# A nanobody against the Tse2 toxin domain

A lysine stood out at this site, its long, positively charged side chain set in a helix with acidic neighbours. Beside it lay a proline-bearing loop and a pair of strands with nonpolar side chains. The target was a Tse2 ADP-ribosyltransferase toxin domain-containing protein from Gammaproteobacteria, and the binder was a 117-residue nanobody.

Target: MFPKEFFIVPEELFRLGNSTSPKLSNVRQRDVDTTEINGIRVIIANGKGISVFDKEGINESPMTGWVWRFPPNTKPPVGLKMVQDKPHHYCISPMQNMPIDKFKGLLEEMALKATRVFKKEGKVV

Starting nanobody: QVQLQESGGGLVQAGGSLRLSCAASGSISSINTAGWYRQAPGKQRELVAVIVSGKIAYADSVKGRFTISRDNAKNTVYLQMDSLRPEDTAVYYCNAFVRGRGYRDYWGQGTQVTVSS

Computed backbone of the complex, before any changes:
Amino acid sequence: MFPKEFFIVPEELFRLGNSTSPKLSNVRQRDVDTTEINGIRVIIANGKGISVFDKEGINESPMTGWVWRFPPNTKPPVGLKMVQDKPHHYCISPMQNMPIDKFKGLLEEMALKATRVFKKEGKVV
Amino acid sequence: QVQLQESGGGLVQAGGSLRLSCAASGSISSINTAGWYRQAPGKQRELVAVIVSGKIAYADSVKGRFTISRDNAKNTVYLQMDSLRPEDTAVYYCNAFVRGRGYRDYWGQGTQVTVSS
């Protein structure tokens, strides 16, 4: 039954990025909900976040790019959690509301725990 | 490295006040975000108040009762807590997010606030 929450990376997970980064801190408007309080953008901790996939999920993606891997049992930085919202898909999500710049900083730390593994050809044959 | 030390916690009756202090030490060139979080027993840590580039935000549960402030000369962040309620009982943590290389997110050890009815 979804969503499921984890405070470790529960299985090997993958992220499409570029040759130098898994691009976790590129937080797009559709990735998270925000509210603005007195000119401060605050991320709403509601299970949305930055997408990562298991092996099946990454293989199904039509996107091209470098694949980055998080090992099972990787511990996210304090303030982040893993939320599985459907089969083969997880979000790296905030544990609590926080300023967007803090969320991006935590994602930069999370990115250091991934290793680049191979380049994915996303082109239709 | 930045080290944060909280003080000012304690036991207080409902309706009372406390002032928490968070002294920062070590090498700090710039702090983007400073704030207070709290964690009650058996609950997850939650945002209380934050200063981001001079602007202030409060959690709805404390708005109007708590005031965050910063004294740059003393490198200290304060949380004035008024009209305290039993549900404010928690360990209060100071947090600083510092612009710089690698290690950017600093936490204090926490200070206990207990509000009795």

All structures and effects were computed, not measured, by comparing predicted interfaces. Each variant was built on the incumbent, the best design so far, and judged against it. Numbering ran sequentially along each chain, with no antibody scheme.

## CDR1, CDR2 and the base of CDR3

The first variant changed binder Thr33 to Phe in CDR1, where the threonine only grazed target Pro99. The binding outlook was likely neutral, so the starting design stayed. The ring rested on target Lys102. Elsewhere, binder Tyr37 and Tyr103 gained hydrogen bonds involving backbone, and binder Phe97 reached target Leu106, all without net benefit.

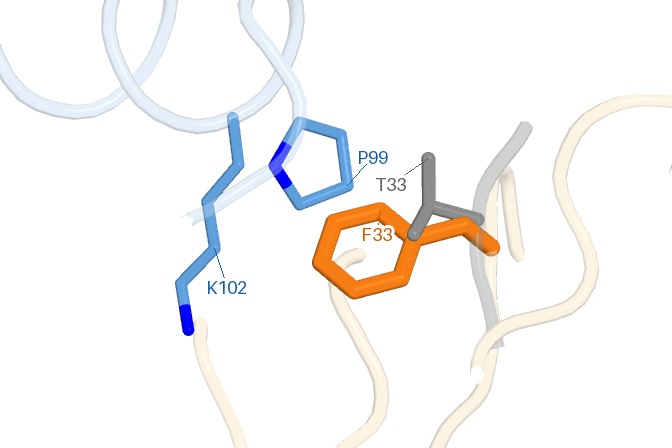
Thr33 to Phe near target Pro99 and Lys102, with the old side chain gray, the new one orange and target residues blue. These views use one predicted model apiece and draw its polar contacts as dashes; the text counts only contacts that most of the models share.

Binder Val52, which lay against target Ile40 and Pro99, became Trp. This CDR2 replacement was predicted to weaken binding greatly. No reliable pose emerged, perhaps because the indole was too large for the space between those residues.

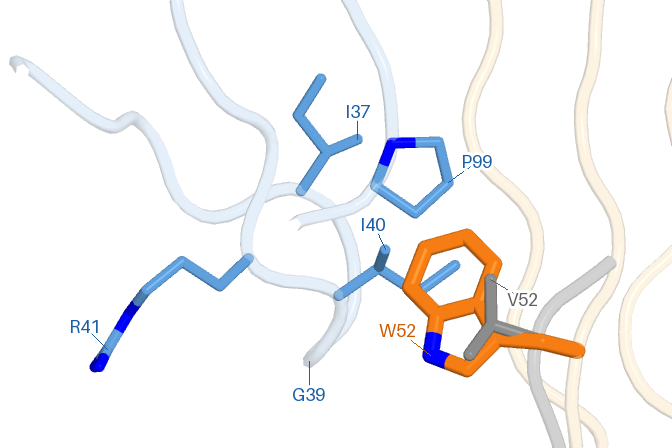
Val52 to Trp, laid onto the earlier pose near target Ile40 and Pro99.

Binder Lys55 to Trp altered a CDR2 side chain resting on target Gly39 and Ile40. The result was probably a far worse binder. The model could not place it with confidence; a rigid ring may have been unable to follow the target's turn as flexible lysine did.

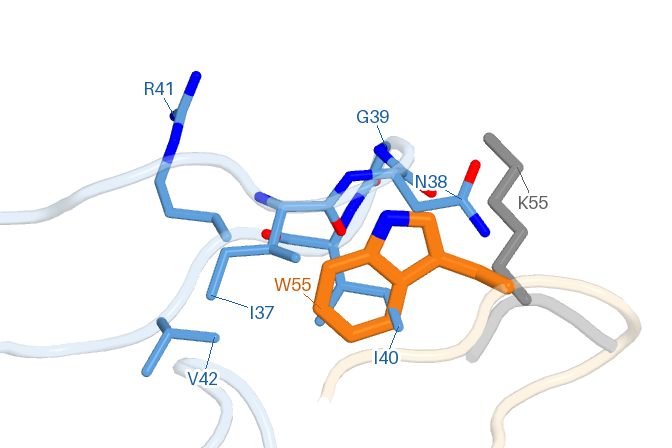
Lys55 to Trp, laid onto the earlier pose near target Asn38, Gly39 and Ile40.

At the base of CDR3, binder Asn95 hydrogen-bonded to target Lys102 and was changed to Val. The predicted hold on the target was much looser. The pose became uncertain, plausibly because valine offered the lysine's charged tip no acceptor.

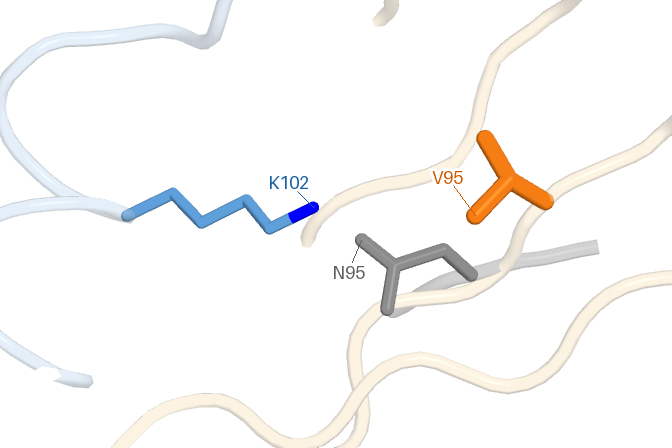
Asn95 to Val beside target Lys102.

Binder Thr33 to Ile returned to the light contact with target Pro99. What this did, by prediction, was boost binding, and the variant became the incumbent. Isoleucine packed against target Pro99, Asp101 and Lys102. Branched like threonine but longer and nonpolar, it seemed to fill a space that the flat phenyl ring had fitted less well.

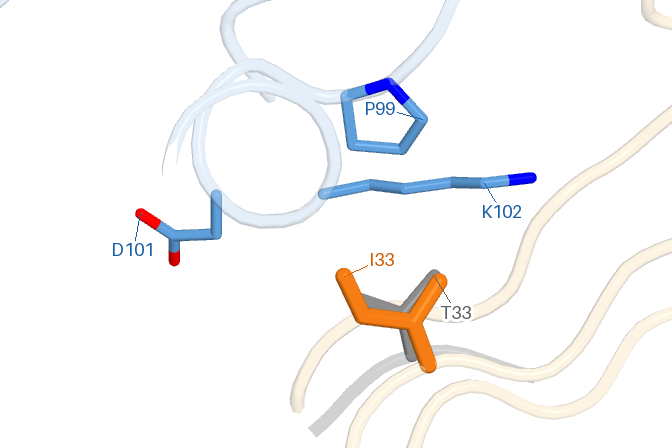
Thr33 to Ile among target Pro99, Asp101 and Lys102.

Binder Val52 to Ile added a carbon to the side chain touching target Ile40 and Pro99. The model said this weakened the interface. Isoleucine kept Ile40 but traded Pro99 for Asp101. Together with the tryptophan result, this suggested little room beyond valine.

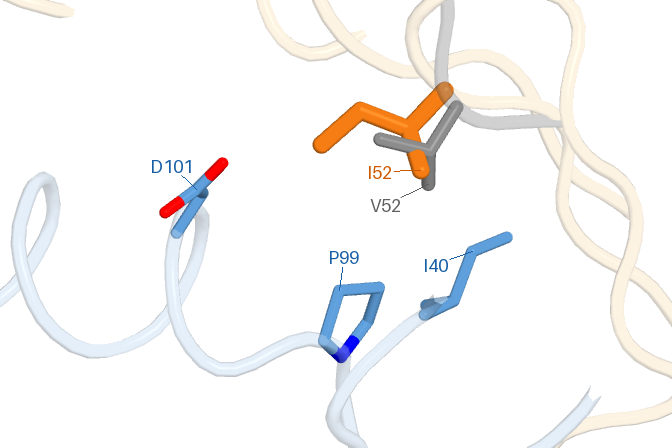
Val52 to Ile near target Ile40, Pro99 and Asp101.

## CDR3 along the helix

Binder Arg99, which had no lasting contact with the target, was changed to Tyr. The binding outlook was likely positive, and the replacement was carried forward. Tyrosine lay against target Asp101 and hydrogen-bonded to it. A ring may have settled on the helix more readily than the mobile arginine.

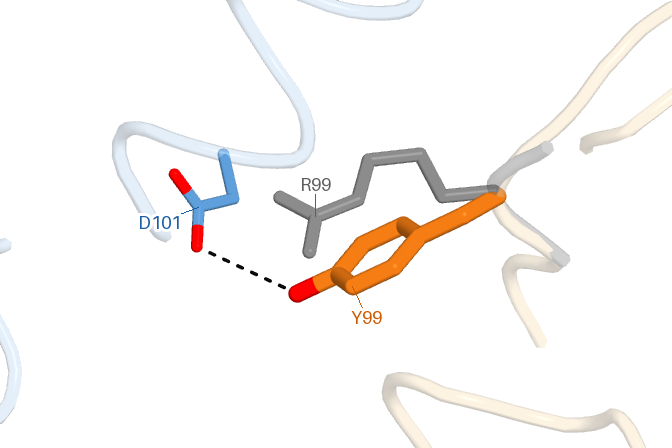
Arg99 to Tyr beside target Asp101.

Next came Gly100 to Leu, at a binder position with no consistent target contact. It was predicted to leave binding about as it was, and was not kept. Leucine found no partner either, so its nonpolar surface presumably went unused.

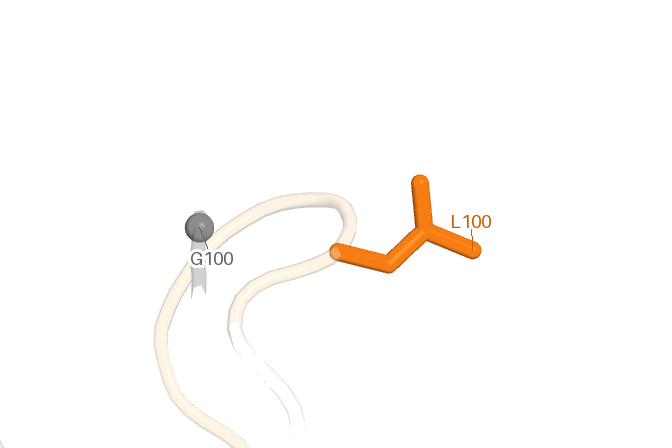
Gly100 to Leu, with the old binder laid onto the new pose and no target residue close enough to draw.

Binder Arg104 only brushed target Glu109 and was replaced by His. This was probably a neutral change, and the incumbent stood. Histidine made no persistent contact, suggesting that the arginine had contributed little despite the nearby opposite charge.

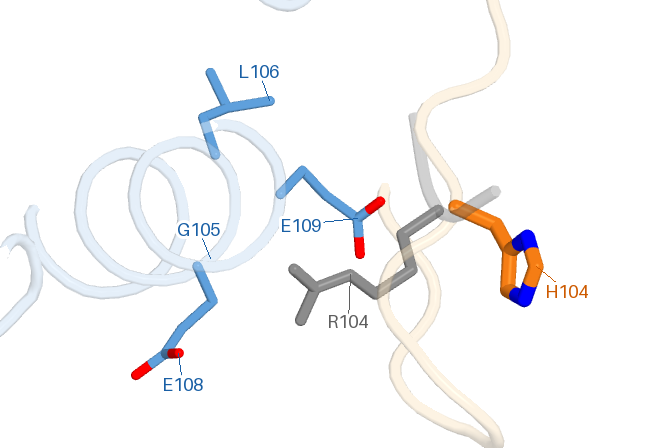
Arg104 to His near target Glu108 and Glu109.

Binder Phe97 to Asn removed a ring that now covered target Lys102, Gly105 and Leu106. The predicted hold was tighter, making this the incumbent. Asparagine touched only Lys102, while binder Tyr99 gained a hydrogen bond to the backbone of target Asp101. The smaller residue may have let the loop settle, though the contacts did not fully explain the gain.

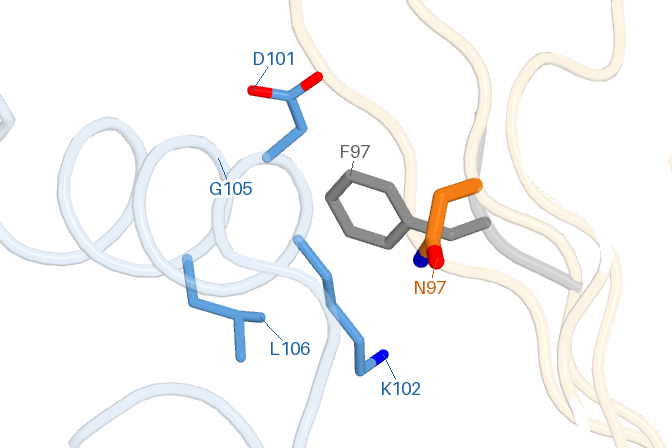
Phe97 to Asn near target Asp101, Lys102, Gly105 and Leu106.

## The Asn38 loop and the helix face

In CDR2, binder Ile56, which formed a backbone hydrogen bond with target Asn38, became Leu. In the model this left binding essentially unchanged, so isoleucine stayed. The bond persisted, as expected for a contact that depended little on the side chain.

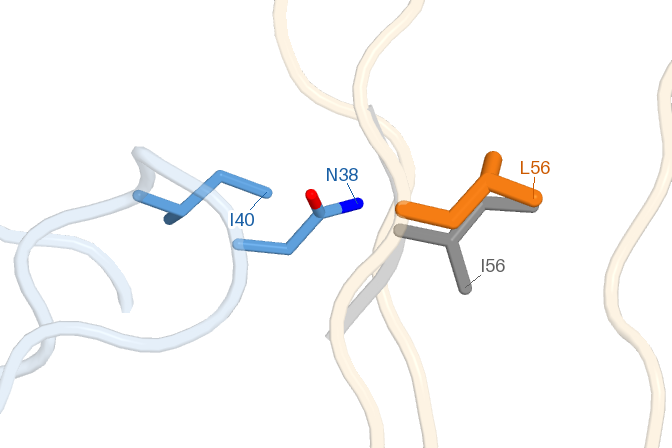
Ile56 to Leu near target Asn38 and Ile40.

Binder Tyr103 to Arg replaced a CDR3 ring spread over target Gly105, Leu106 and Glu109. The model said the interface was greatly weakened. Arginine still touched Gly105, formed a salt bridge with target Glu108 and hydrogen-bonded to the Asp101 backbone, but left Leu106 and Glu109. Binder Asp105 and Trp107 gained contacts, while binder Asn97 came off Lys102 and Tyr99 lost its backbone bond. The new polar links apparently could not substitute for a ring lying on the flat patch at the glycine.

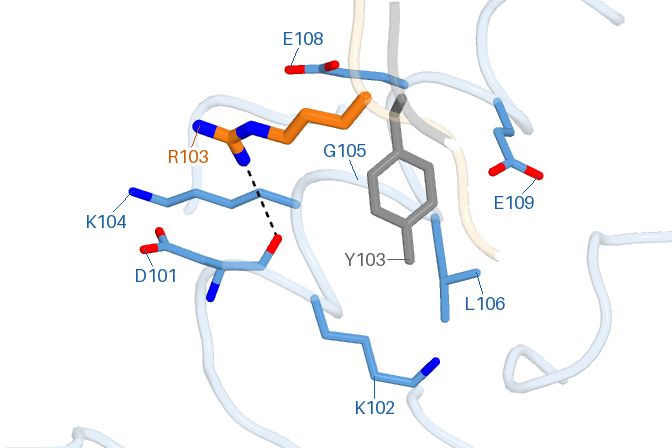
Tyr103 to Arg near target Asp101, Gly105, Leu106, Glu108 and Glu109.

Binder Tyr99 to Phe removed the hydroxyl from a residue that packed on target Asp101 and hydrogen-bonded to its backbone. The binding outlook was likely positive, and the variant took over as incumbent. Phenylalanine kept the packing without the bond. The ring therefore seemed to be the useful part, and the hydroxyl may not have repaid the cost of shedding water.

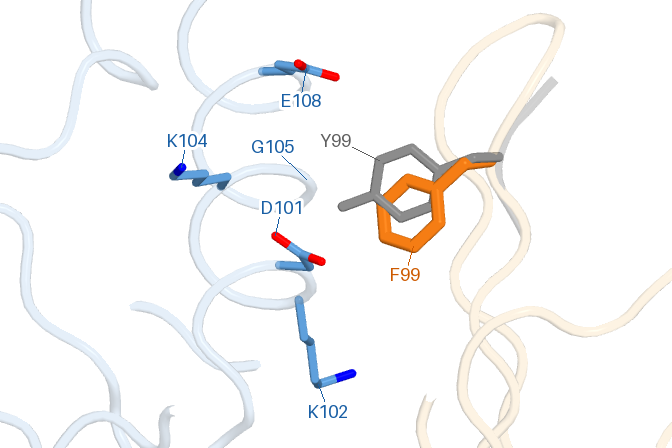
Tyr99 to Phe beside target Asp101 and its neighbours in the helix.

## Around Lys102 and Pro99

Binder Asn95, still hydrogen-bonded to target Lys102, was changed to Arg. This replacement was predicted to weaken binding severely. No dependable pose was found. Arginine would have put bulk and positive charge beside the lysine and, like valine, supplied no acceptor.

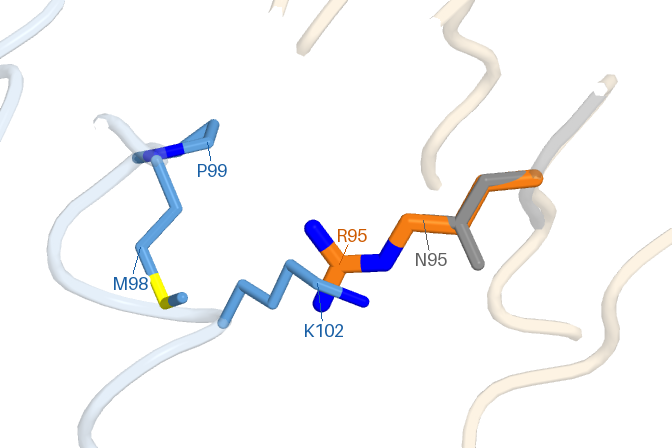
Asn95 to Arg, laid onto the earlier pose near target Met98, Pro99 and Lys102.

Binder Asp105 in CDR3, by now in a salt bridge with target Lys102, became Gly. That probably made a much worse binder. The model no longer settled on a pose. Losing the lysine's counter-charge was the likely cause, although glycine could also have loosened the loop.

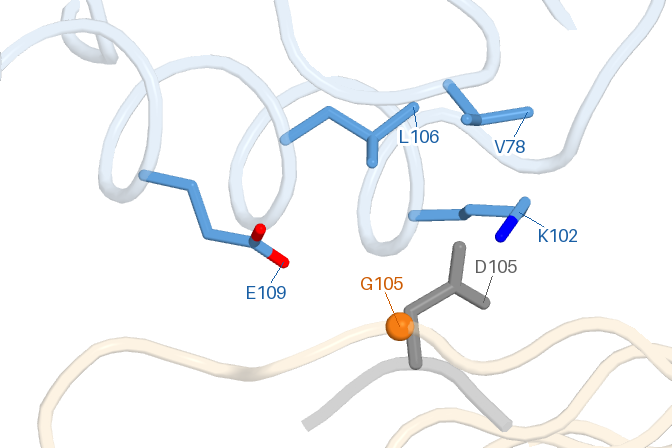
Asp105 to Gly near target Val78, Lys102, Leu106 and Glu109.

Binder Val50 to Thr swapped a methyl for a hydroxyl where CDR2 pressed on target Pro99. The predicted hold was far looser. The complex could not be modelled confidently. As the two side chains were similar in shape, the likely problem was a polar group against the nonpolar proline ring.

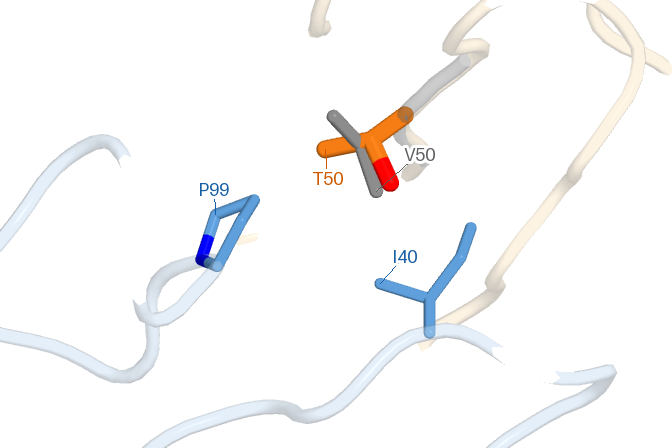
Val50 to Thr, laid onto the earlier pose near target Ile40 and Pro99.

Binder Ala57 in CDR2 sat against target Ile37 and Ile40 and was enlarged to Leu. By prediction, this reduced binding sharply. Leucine touched target Ile37, Val42 and Pro99 but not Ile40. Binder Ile33 lost target Pro99 and Asp101, binder Tyr37 traded target Gln96 for a bond to Lys102, and framework Gln44 and Arg45 picked up contacts. Such widespread shifts suggested that the extra bulk had tilted the nanobody.

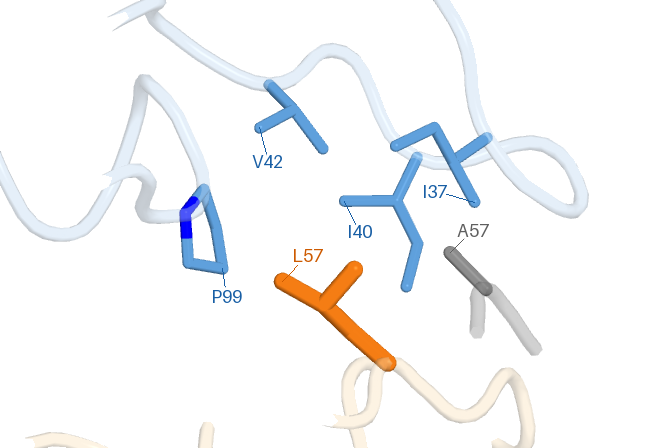
Ala57 to Leu among target Ile37, Ile40, Val42 and Pro99.

## The whole interface

The best design carried Thr33 to Ile, Phe97 to Asn and Arg99 to Phe, the last by way of Tyr. It was predicted to bind far better than the start, with a confidently modelled interface.

Final nanobody: QVQLQESGGGLVQAGGSLRLSCAASGSISSINIAGWYRQAPGKQRELVAVIVSGKIAYADSVKGRFTISRDNAKNTVYLQMDSLRPEDTAVYYCNANVFGRGYRDYWGQGTQVTVSS

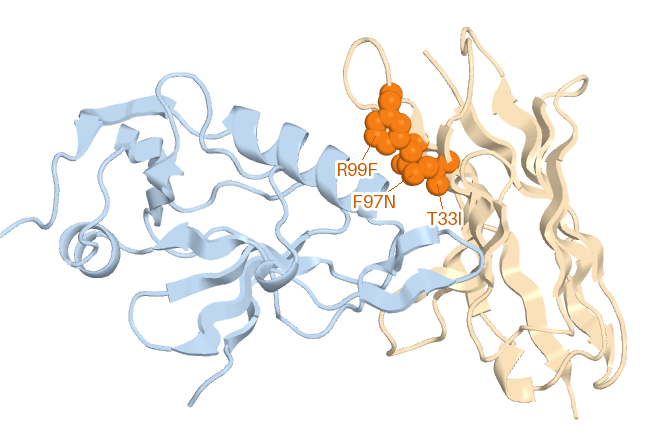
The final complex, with the target pale blue, the binder pale orange and the side chains that differ from the start as orange spheres.

The predictions favored surrounding target Lys102 with a short acceptor at binder Asn95, a negative charge at binder Asp105 and a small amide rather than a ring at binder Asn97. Along the helix they favored aromatic rings, with binder Phe99 on target Asp101 and binder Tyr103 across target Gly105, Leu106 and Glu109.

The patch formed by target Ile37, Ile40 and Pro99 suited compact nonpolar side chains, namely binder Val50, Val52 and Ala57, with Ile33 bridging to the helix and flexible Lys55 at the edge. Binder positions 56, 100 and 104 tolerated the replacements tried. The predictions argued against extra bulk at binder positions 52, 55 and 57, a hydroxyl at 50, removing the polar partners of target Lys102, and trading the ring of binder Tyr103 for a salt bridge.